# Editing a nanobody against a HEPN domain protein

The target was a HEPN domain protein from Syntrophaceticus schinkii.

Target sequence: MEKDTLIIYWVETANRDYETMLNLYKSRDYLWSLFIGHLVIEKLIKAVYVKNINDNPPRTHDLLRLAERAKIHTTEEQKDTLDLITTFNLKSASK

Starting nanobody, numbered sequentially rather than by an antibody scheme: EVQLVESGGGLVQAGGSLRLSCVASGITIGSSAMAWYRQPPGNERDWVATIFKRFTLYADSVKGRFTVSRDNAKNTLYLQMNSLEPEDTATYYCWDFGRQIWGQGTLVTVSS

Structure prediction before any mutation:
């Protein structure tokens, strides 16, 4: 898959997930809304990675590691949030 | 028909501030992710920041000095640059992830 096509794929699927996240939040499904929000962020980070680095991003759900490899700056507060979302994603996927 | 046009570049002394604008036509800026890149003289184009909906991402190199934002009513993307350093000297480009297009660039020169 070409680099440009992969970038568009990640951004378009992030758009779809963003709408799902908003709908879940509106229906007060806050845990599922947070889980889908993780997918939005992951896809956005992957799009940035593919654009900036190469078309083979690490196959990981660890958002902090992915952001670090893409040279995306994270504050300590953002790092804690990404770790929490990553942990929640693992627990939610078991259900 | 689809265009991104940057403006607001210029000469500024180190420690100063500058606000760049990127006006979009033929597309709606809120429909996709958008980014700022910069190309220092004699170097490759480096990523600076990305905005998607409420989410913003920044390069380590601009650590809390730069802020990306947008005004959907004006179909305009902004980059607020504070505490500028000579290393920030570059041509700044906006980029749209959805249409895969660049603007023409605006030159920022930071003198010591």
């Amino acid at each position: 898959m070409e680099k440009d096509t992969l970038i568009i794929y990640w951004v378009e699927t992030a758009n779809r997930d963003y709408e799902t996240m908003l709908n879940l939040y509106k229906s007060r499904d806050y845990l599922w809304s947070l889980f889908i929000g993780h997918l939005v962020i992951e896809k956005l980070i992957k799009a940035v990675y593919v654009k900036n680095i190469n078309d083979n991003p690490p196959r990981t759900h660890d958002l902090l590691r992915l952001a670090e490899r893409a040279k995306i700056h994270t504050t300590e507060e953002q790092k804690d949030t990404l770790d929490l979302i990553t942990t929640f994603n693992l627990k939610s996927a078991s259900k | 028909e689809v265009q991104l046009v940057e403006s607001g570049g210029g000469l500024v002394q180190a420690g100063g501030s500058l606000r760049l604008s990127c006006v979009a036509s033929g597309i709606t800026i809120g429909s996709s992710a958008m980014a700022w890149y910069r190309q220092p003289p004699g170097n490759e184009r480096d990523w600076v920041a990305t905005i998607f909906k409420r989410f913003t991402l920044y390069a380590d190199s601009v650590k809390g000095r730069f802020t990306v934002s947008r005004d959907n009513a004006k179909n305009t993307l902004y980059l607020q640059m504070n505490s500028l350093e000579p290393e920030d000297t570059a041509t700044y480009y906006c980029w749209d992830f959805g249409r895969q297009i660049w603007g023409q660039g605006t030159l920022v020169t930071v003198s010591s």

All structures and changes in binding described here are computer predictions, not laboratory measurements.

## Ala33Arg/Ala59Met

The first mutant enlarged two nanobody alanines. Ala33 in CDR1 grazed the target's Val11 and Leu44, and Ala59 in CDR2 lay just within reach of its Lys71 and His73.

Predicted binding was greatly reduced, with no reliable placement on the target. Arginine may have been too large and polar for that greasy spot, though methionine could also have been responsible.

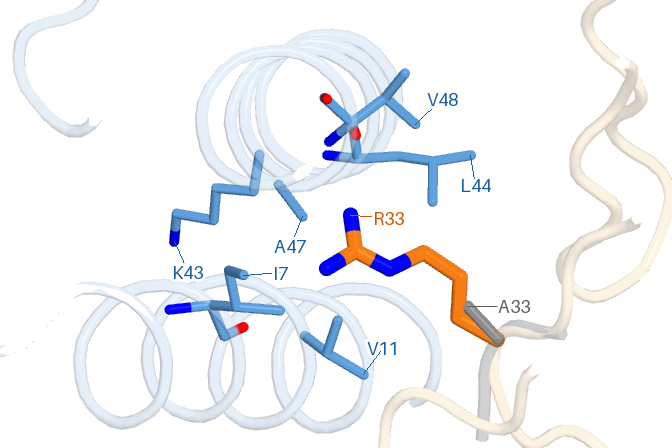
Ala33Arg overlaid on the earlier pose near Val11 and Leu44, with the old side chain gray, the new one orange and target residues blue. These views use one predicted model apiece and draw its polar contacts as dashes; the text follows the consensus of the predictions, so the two can differ.

## Ser32Gly

Ser32 in CDR1 made only glancing contact with the target's Val11 and Asn15.

Removing its side chain left predicted binding essentially unchanged. Glycine still brushed Asn15, and the serine had apparently contributed little.

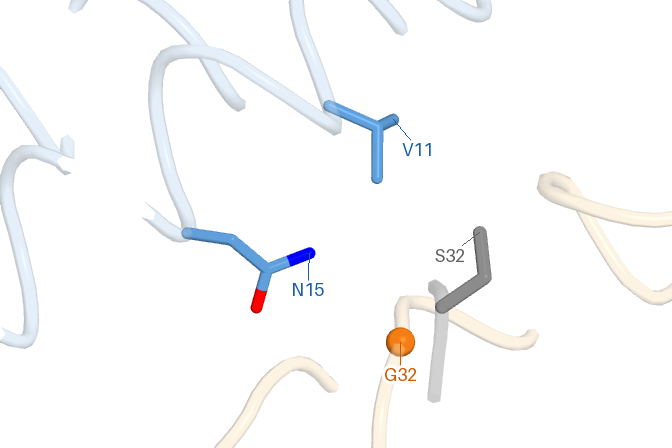
Ser32Gly beside target residues Val11 and Asn15.

## Phe52Ser/Gly98Phe

Phe52 in CDR2 nestled against the target's Ala14, Asn15, Val40 and Leu44, while Gly98 in CDR3 scarcely reached its Ile8.

This mutant was predicted to bind far worse and had no dependable pose. Serine probably left a largely hydrophobic patch uncovered, but the new ring at 98 may also have been hard to fit.

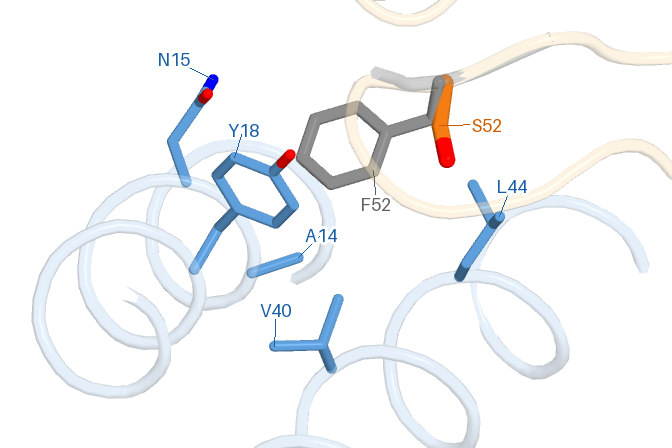
Phe52Ser overlaid on the earlier pose, with target residues Ala14, Asn15, Tyr18, Val40 and Leu44.

## Leu57Lys/Phe97Ser

Leu57 in CDR2 rested on the target's Leu44 and Ile72. Phe97 in CDR3 lay across its Ile7, Val11, Val48 and Lys51.

The result was a large predicted loss, and the complex could not be modelled with confidence. Both edits put polar groups on mostly nonpolar surface, so either could have done the damage.

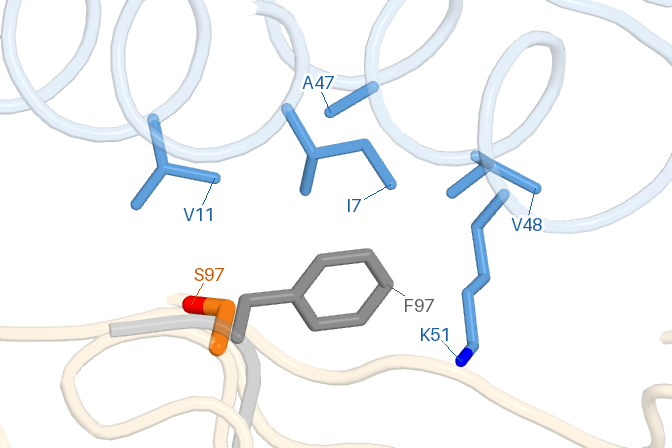
Phe97Ser overlaid on the earlier pose, among target residues Ile7, Val11, Ala47, Val48 and Lys51.

## Lys53Arg

Lys53 in CDR2 leaned against the target's Tyr18.

With arginine there, predicted binding improved, and this mutant became the current lead. Arg53 kept the Tyr18 contact while adding a hydrogen bond to Asn15 and a salt bridge to Glu19, although the nanobody's Phe97 slipped off Val11. Arginine's broad guanidinium group can engage several partners at once, which likely explains its advantage over an equally charged lysine.

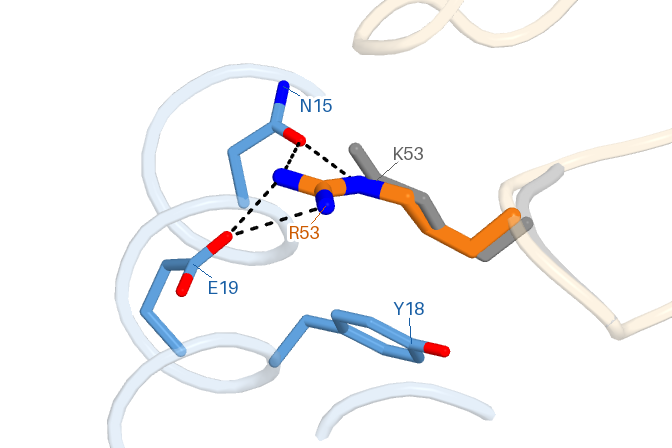
Lys53Arg with target residues Asn15, Tyr18 and Glu19.

## Gly98Leu

Lacking a side chain, the nanobody's Gly98 only skimmed the target's Ile8.

Leucine brought a predicted gain and was carried forward alongside Arg53. It settled onto Ile8 and Val11, probably burying hydrophobic helix surface that glycine had left open. Nearby, the nanobody's Ala33 closed in on Val11 and its Phe97 reached Ala47.

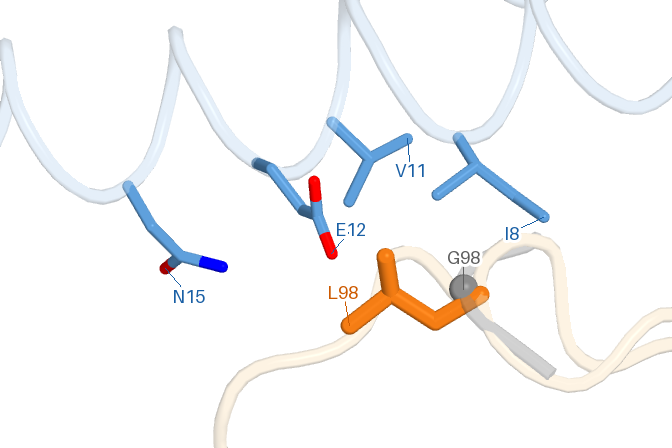
Gly98Leu beside target residues Ile8, Val11, Glu12 and Asn15.

## Ser31Arg

Ser31 in CDR1 used its backbone to hydrogen-bond with the target's Asn15.

The arginine mutant was predicted to bind about as well as the current lead and was not kept. Arg31 preserved that bond, pressed against Asn15 and formed a salt bridge with Glu19. Since Arg53 already paired with Glu19 in the current lead, a second positive charge may have had little to add.

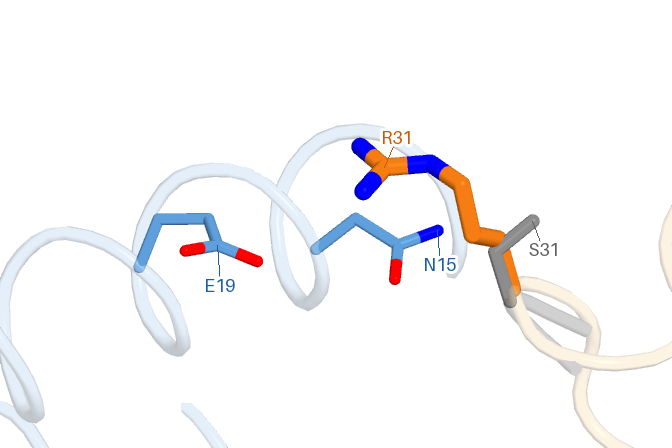
Ser31Arg with target residues Asn15 and Glu19.

## Tyr58Phe

Tyr58 in CDR2 was joined to the target's His73 by a hydrogen bond between their backbones.

Dropping the hydroxyl made no real difference to predicted binding, so the current lead stood. The backbone bond survived, as expected for an interaction that needs no side chain. A new contact between the framework's Tyr37 and the target's Asn52 brought no evident benefit.

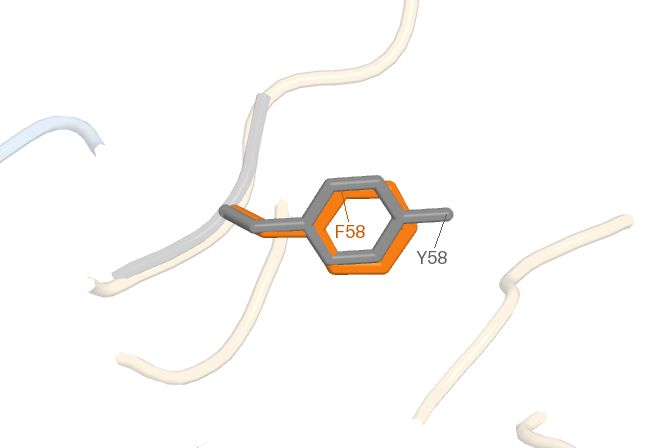
Tyr58Phe, with no target residue close enough to be drawn.

## Leu98Met

The current lead's Leu98, which covered the target's Ile8 and Val11, was replaced with the more flexible methionine.

Predicted binding held steady, and leucine stayed. Met98 covered the same residues and extended to Glu12, suggesting that either medium-sized hydrophobic side chain could do the job.

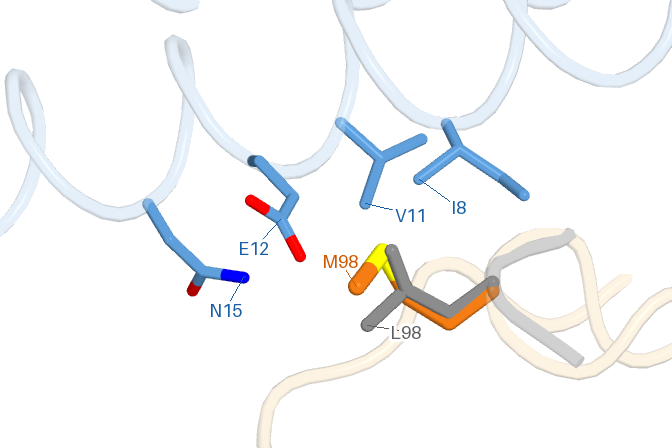
Leu98Met beside target residues Ile8, Val11, Glu12 and Asn15.

## Leu57Arg

This edit changed only the nanobody's Leu57, which sat against the target's Leu44 and Ile72.

A large predicted loss followed, leaving no trustworthy pose. Burying a charge between aliphatic side chains is costly, and that was the likely problem. It also suggests that Leu57Lys could have been enough to undo the earlier double mutant.

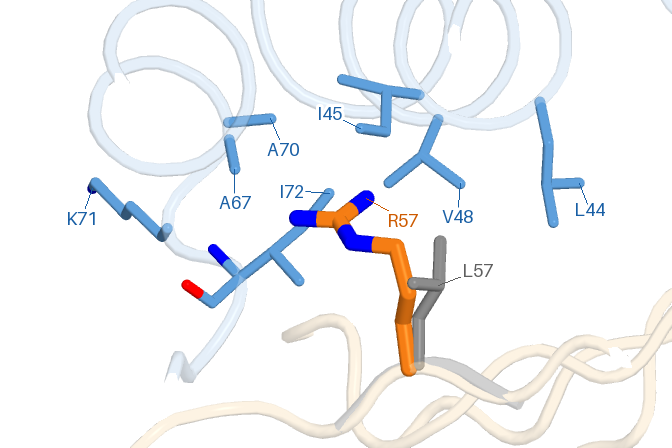
Leu57Arg overlaid on the earlier pose, near target residues Leu44, Ile45, Val48 and Ile72.

## Arg53Thr

The nanobody's Arg53 linked three target residues: Asn15, Tyr18 and Glu19.

With threonine in its place, the design was predicted to bind far worse, and its position on the target became uncertain. Short and uncharged, threonine presumably could neither lie along Tyr18, as both lysine and arginine had, nor pair with Glu19.

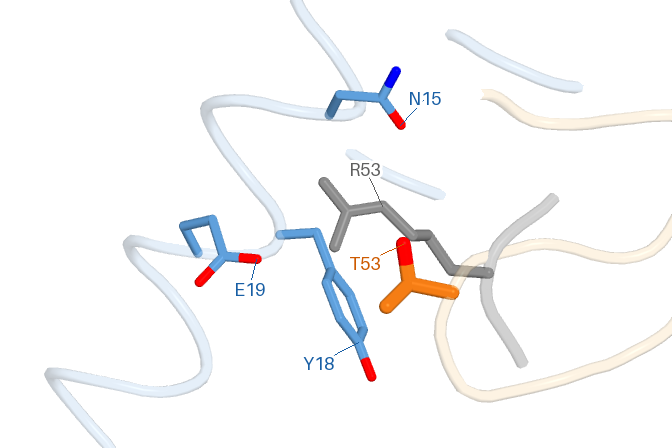
Arg53Thr with target residues Asn15, Tyr18 and Glu19.

## Leu98Trp

Here the nanobody's Leu98, resting on the target's Ile8 and Val11, gave way to tryptophan.

Predicted binding was reduced. Trp98 touched Ile8, Val11 and Glu12, just as methionine had, and the nanobody's Tyr37 gained contact with Asn52, but its Ala33 lost hold of Val11. The rigid double ring may have been too bulky to let its neighbors sit snugly.

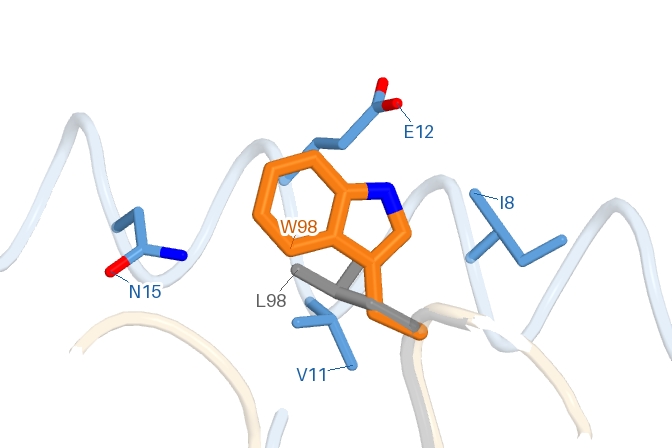
Leu98Trp beside target residues Ile8, Val11, Glu12 and Asn15.

## Ser31His

The nanobody's Ser31, with its backbone bond to the target's Asn15, was next changed to histidine.

There was no appreciable predicted gain or loss, and serine remained. His31 made the same bond, consistent with a position where the main chain did the work. The nanobody also picked up contacts from Tyr37 to Asn52 and from Phe52 to Val11, without apparent effect.

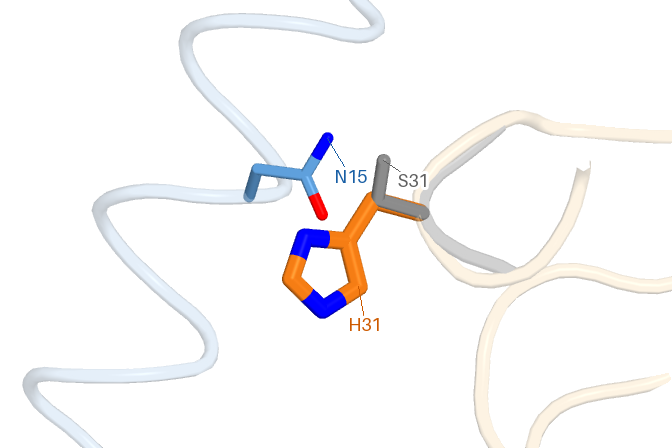
Ser31His next to the target's Asn15.

## Tyr58Phe/Phe97Tyr

This mutant removed a hydroxyl from one nanobody ring and added one to another. Tyr58 shared a backbone bond with the target's His73, while Phe97 lay on its Ile7, Ala47, Val48 and Lys51.

The pair was predicted to bind better, and both edits joined Arg53 and Leu98 in the current lead. Phe58 kept the backbone bond, and Tyr97 held all of phenylalanine's contacts while regaining Val11. Because Tyr58Phe alone had been neutral, Phe97Tyr probably supplied the gain. No new hydrogen bond appeared, so a closer fit of the ring is a plausible reason.

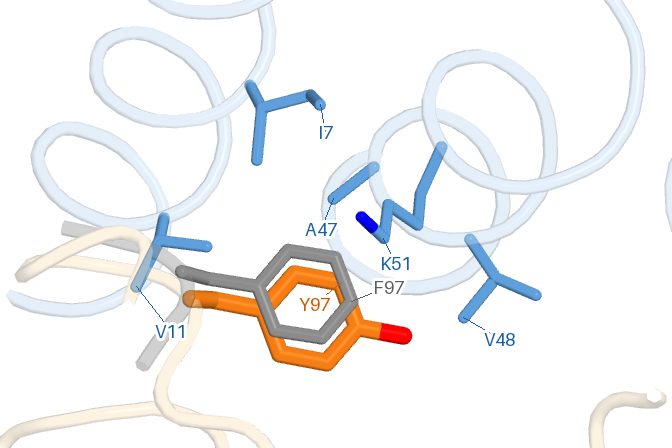
Phe97Tyr among target residues Ile7, Val11, Ala47, Val48 and Lys51.

## Ser31Arg with Phe58 and Tyr97 in place

In the updated nanobody, Ser31 still met the target's Asn15 through its backbone.

Arginine again left predicted binding unchanged and was set aside. It retained the backbone bond and bridged to Glu19 once more, a reminder that an extra salt bridge need not improve a design.

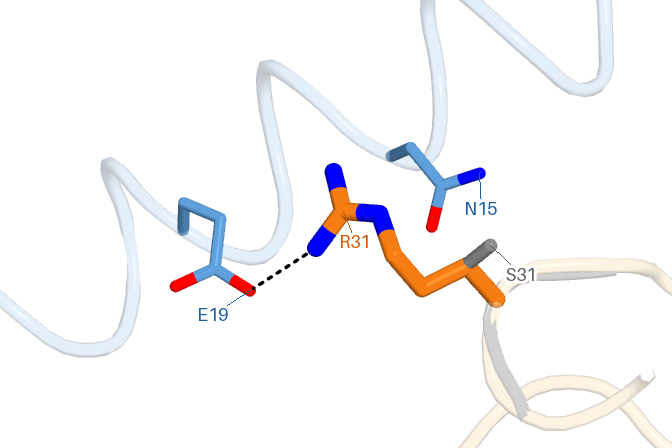
Ser31Arg near target residues Asn15 and Glu19.

## Phe55Trp/Leu98Val

Phe55 in CDR2 contacted the target's Tyr18, Val40, Ile41 and Leu84, and Leu98 in CDR3 covered its Ile8 and Val11.

Together, the larger ring and smaller aliphatic side chain were predicted to bind much like the current lead, and neither was adopted. Trp55 traded Leu84 for Met21, Val98 touched only Val11, and Arg53 gained a hydrogen bond to the backbone of the target's Asn15. Both edits may have been harmless, or their effects may have cancelled.

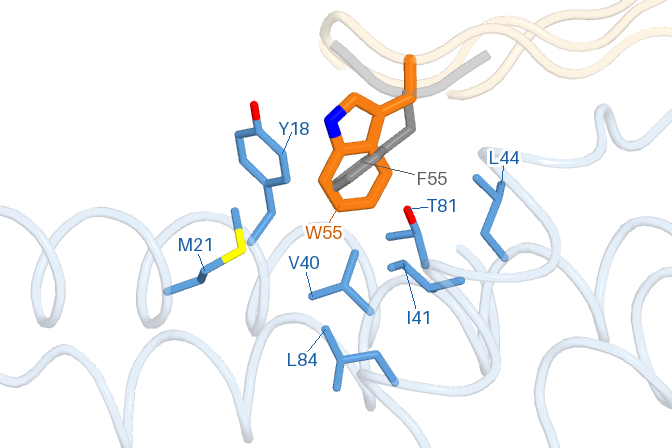
Phe55Trp among target residues Tyr18, Met21, Val40, Ile41 and Leu84.

## The final design and what this target wants

The best design carried Lys53Arg/Tyr58Phe/Phe97Tyr/Gly98Leu. It was predicted to bind far better than the starting nanobody, with moderate confidence in the modelled interface.

Final sequence: EVQLVESGGGLVQAGGSLRLSCVASGITIGSSAMAWYRQPPGNERDWVATIFRRFTLFADSVKGRFTVSRDNAKNTLYLQMNSLEPEDTATYYCWDYLRQIWGQGTLVTVSS

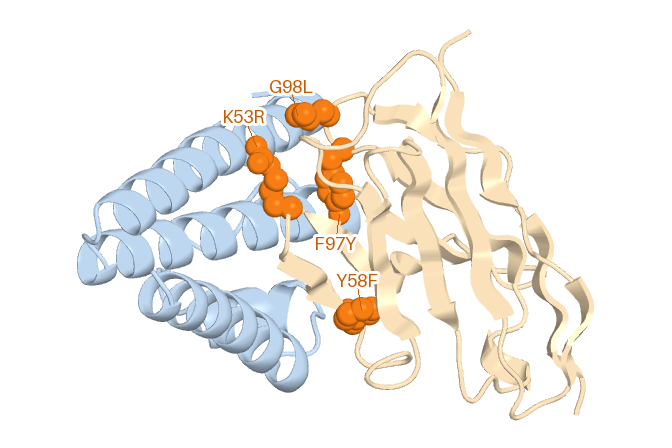
The final complex, with the target pale blue, the nanobody pale orange and the side chains that differ from the start as orange spheres.

The predictions favor hydrophobic coverage of the target's helices. In CDR2, Phe52 and Phe55 covered the surface around the target's Tyr18, Val40 and Leu44, and Leu57 met Leu44 and Ile72. In CDR3, they favor an aromatic at 97, preferably tyrosine, over Ile7, Val11, Ala47, Val48 and Lys51, plus leucine or methionine at 98 against Ile8 and Val11. Left unedited, the nanobody's Tyr37, Trp47, Trp95 and Trp102 extended this coverage around the target's Val48, Lys51 and Asn52.

For the polar patch of Asn15, Tyr18 and Glu19, the predictions favor a long, positive side chain at nanobody position 53, with arginine ahead of lysine. Positions 31 and 58 bonded through their backbones and tolerated the substitutions tried, as did the peripheral position 32.

The predictions argue against a positive charge at 57, a short neutral residue at 53 and tryptophan at 98. Serine at 52 or 97, arginine at 33, methionine at 59 and phenylalanine at 98 also call for caution, though each was tried only as half of a pair.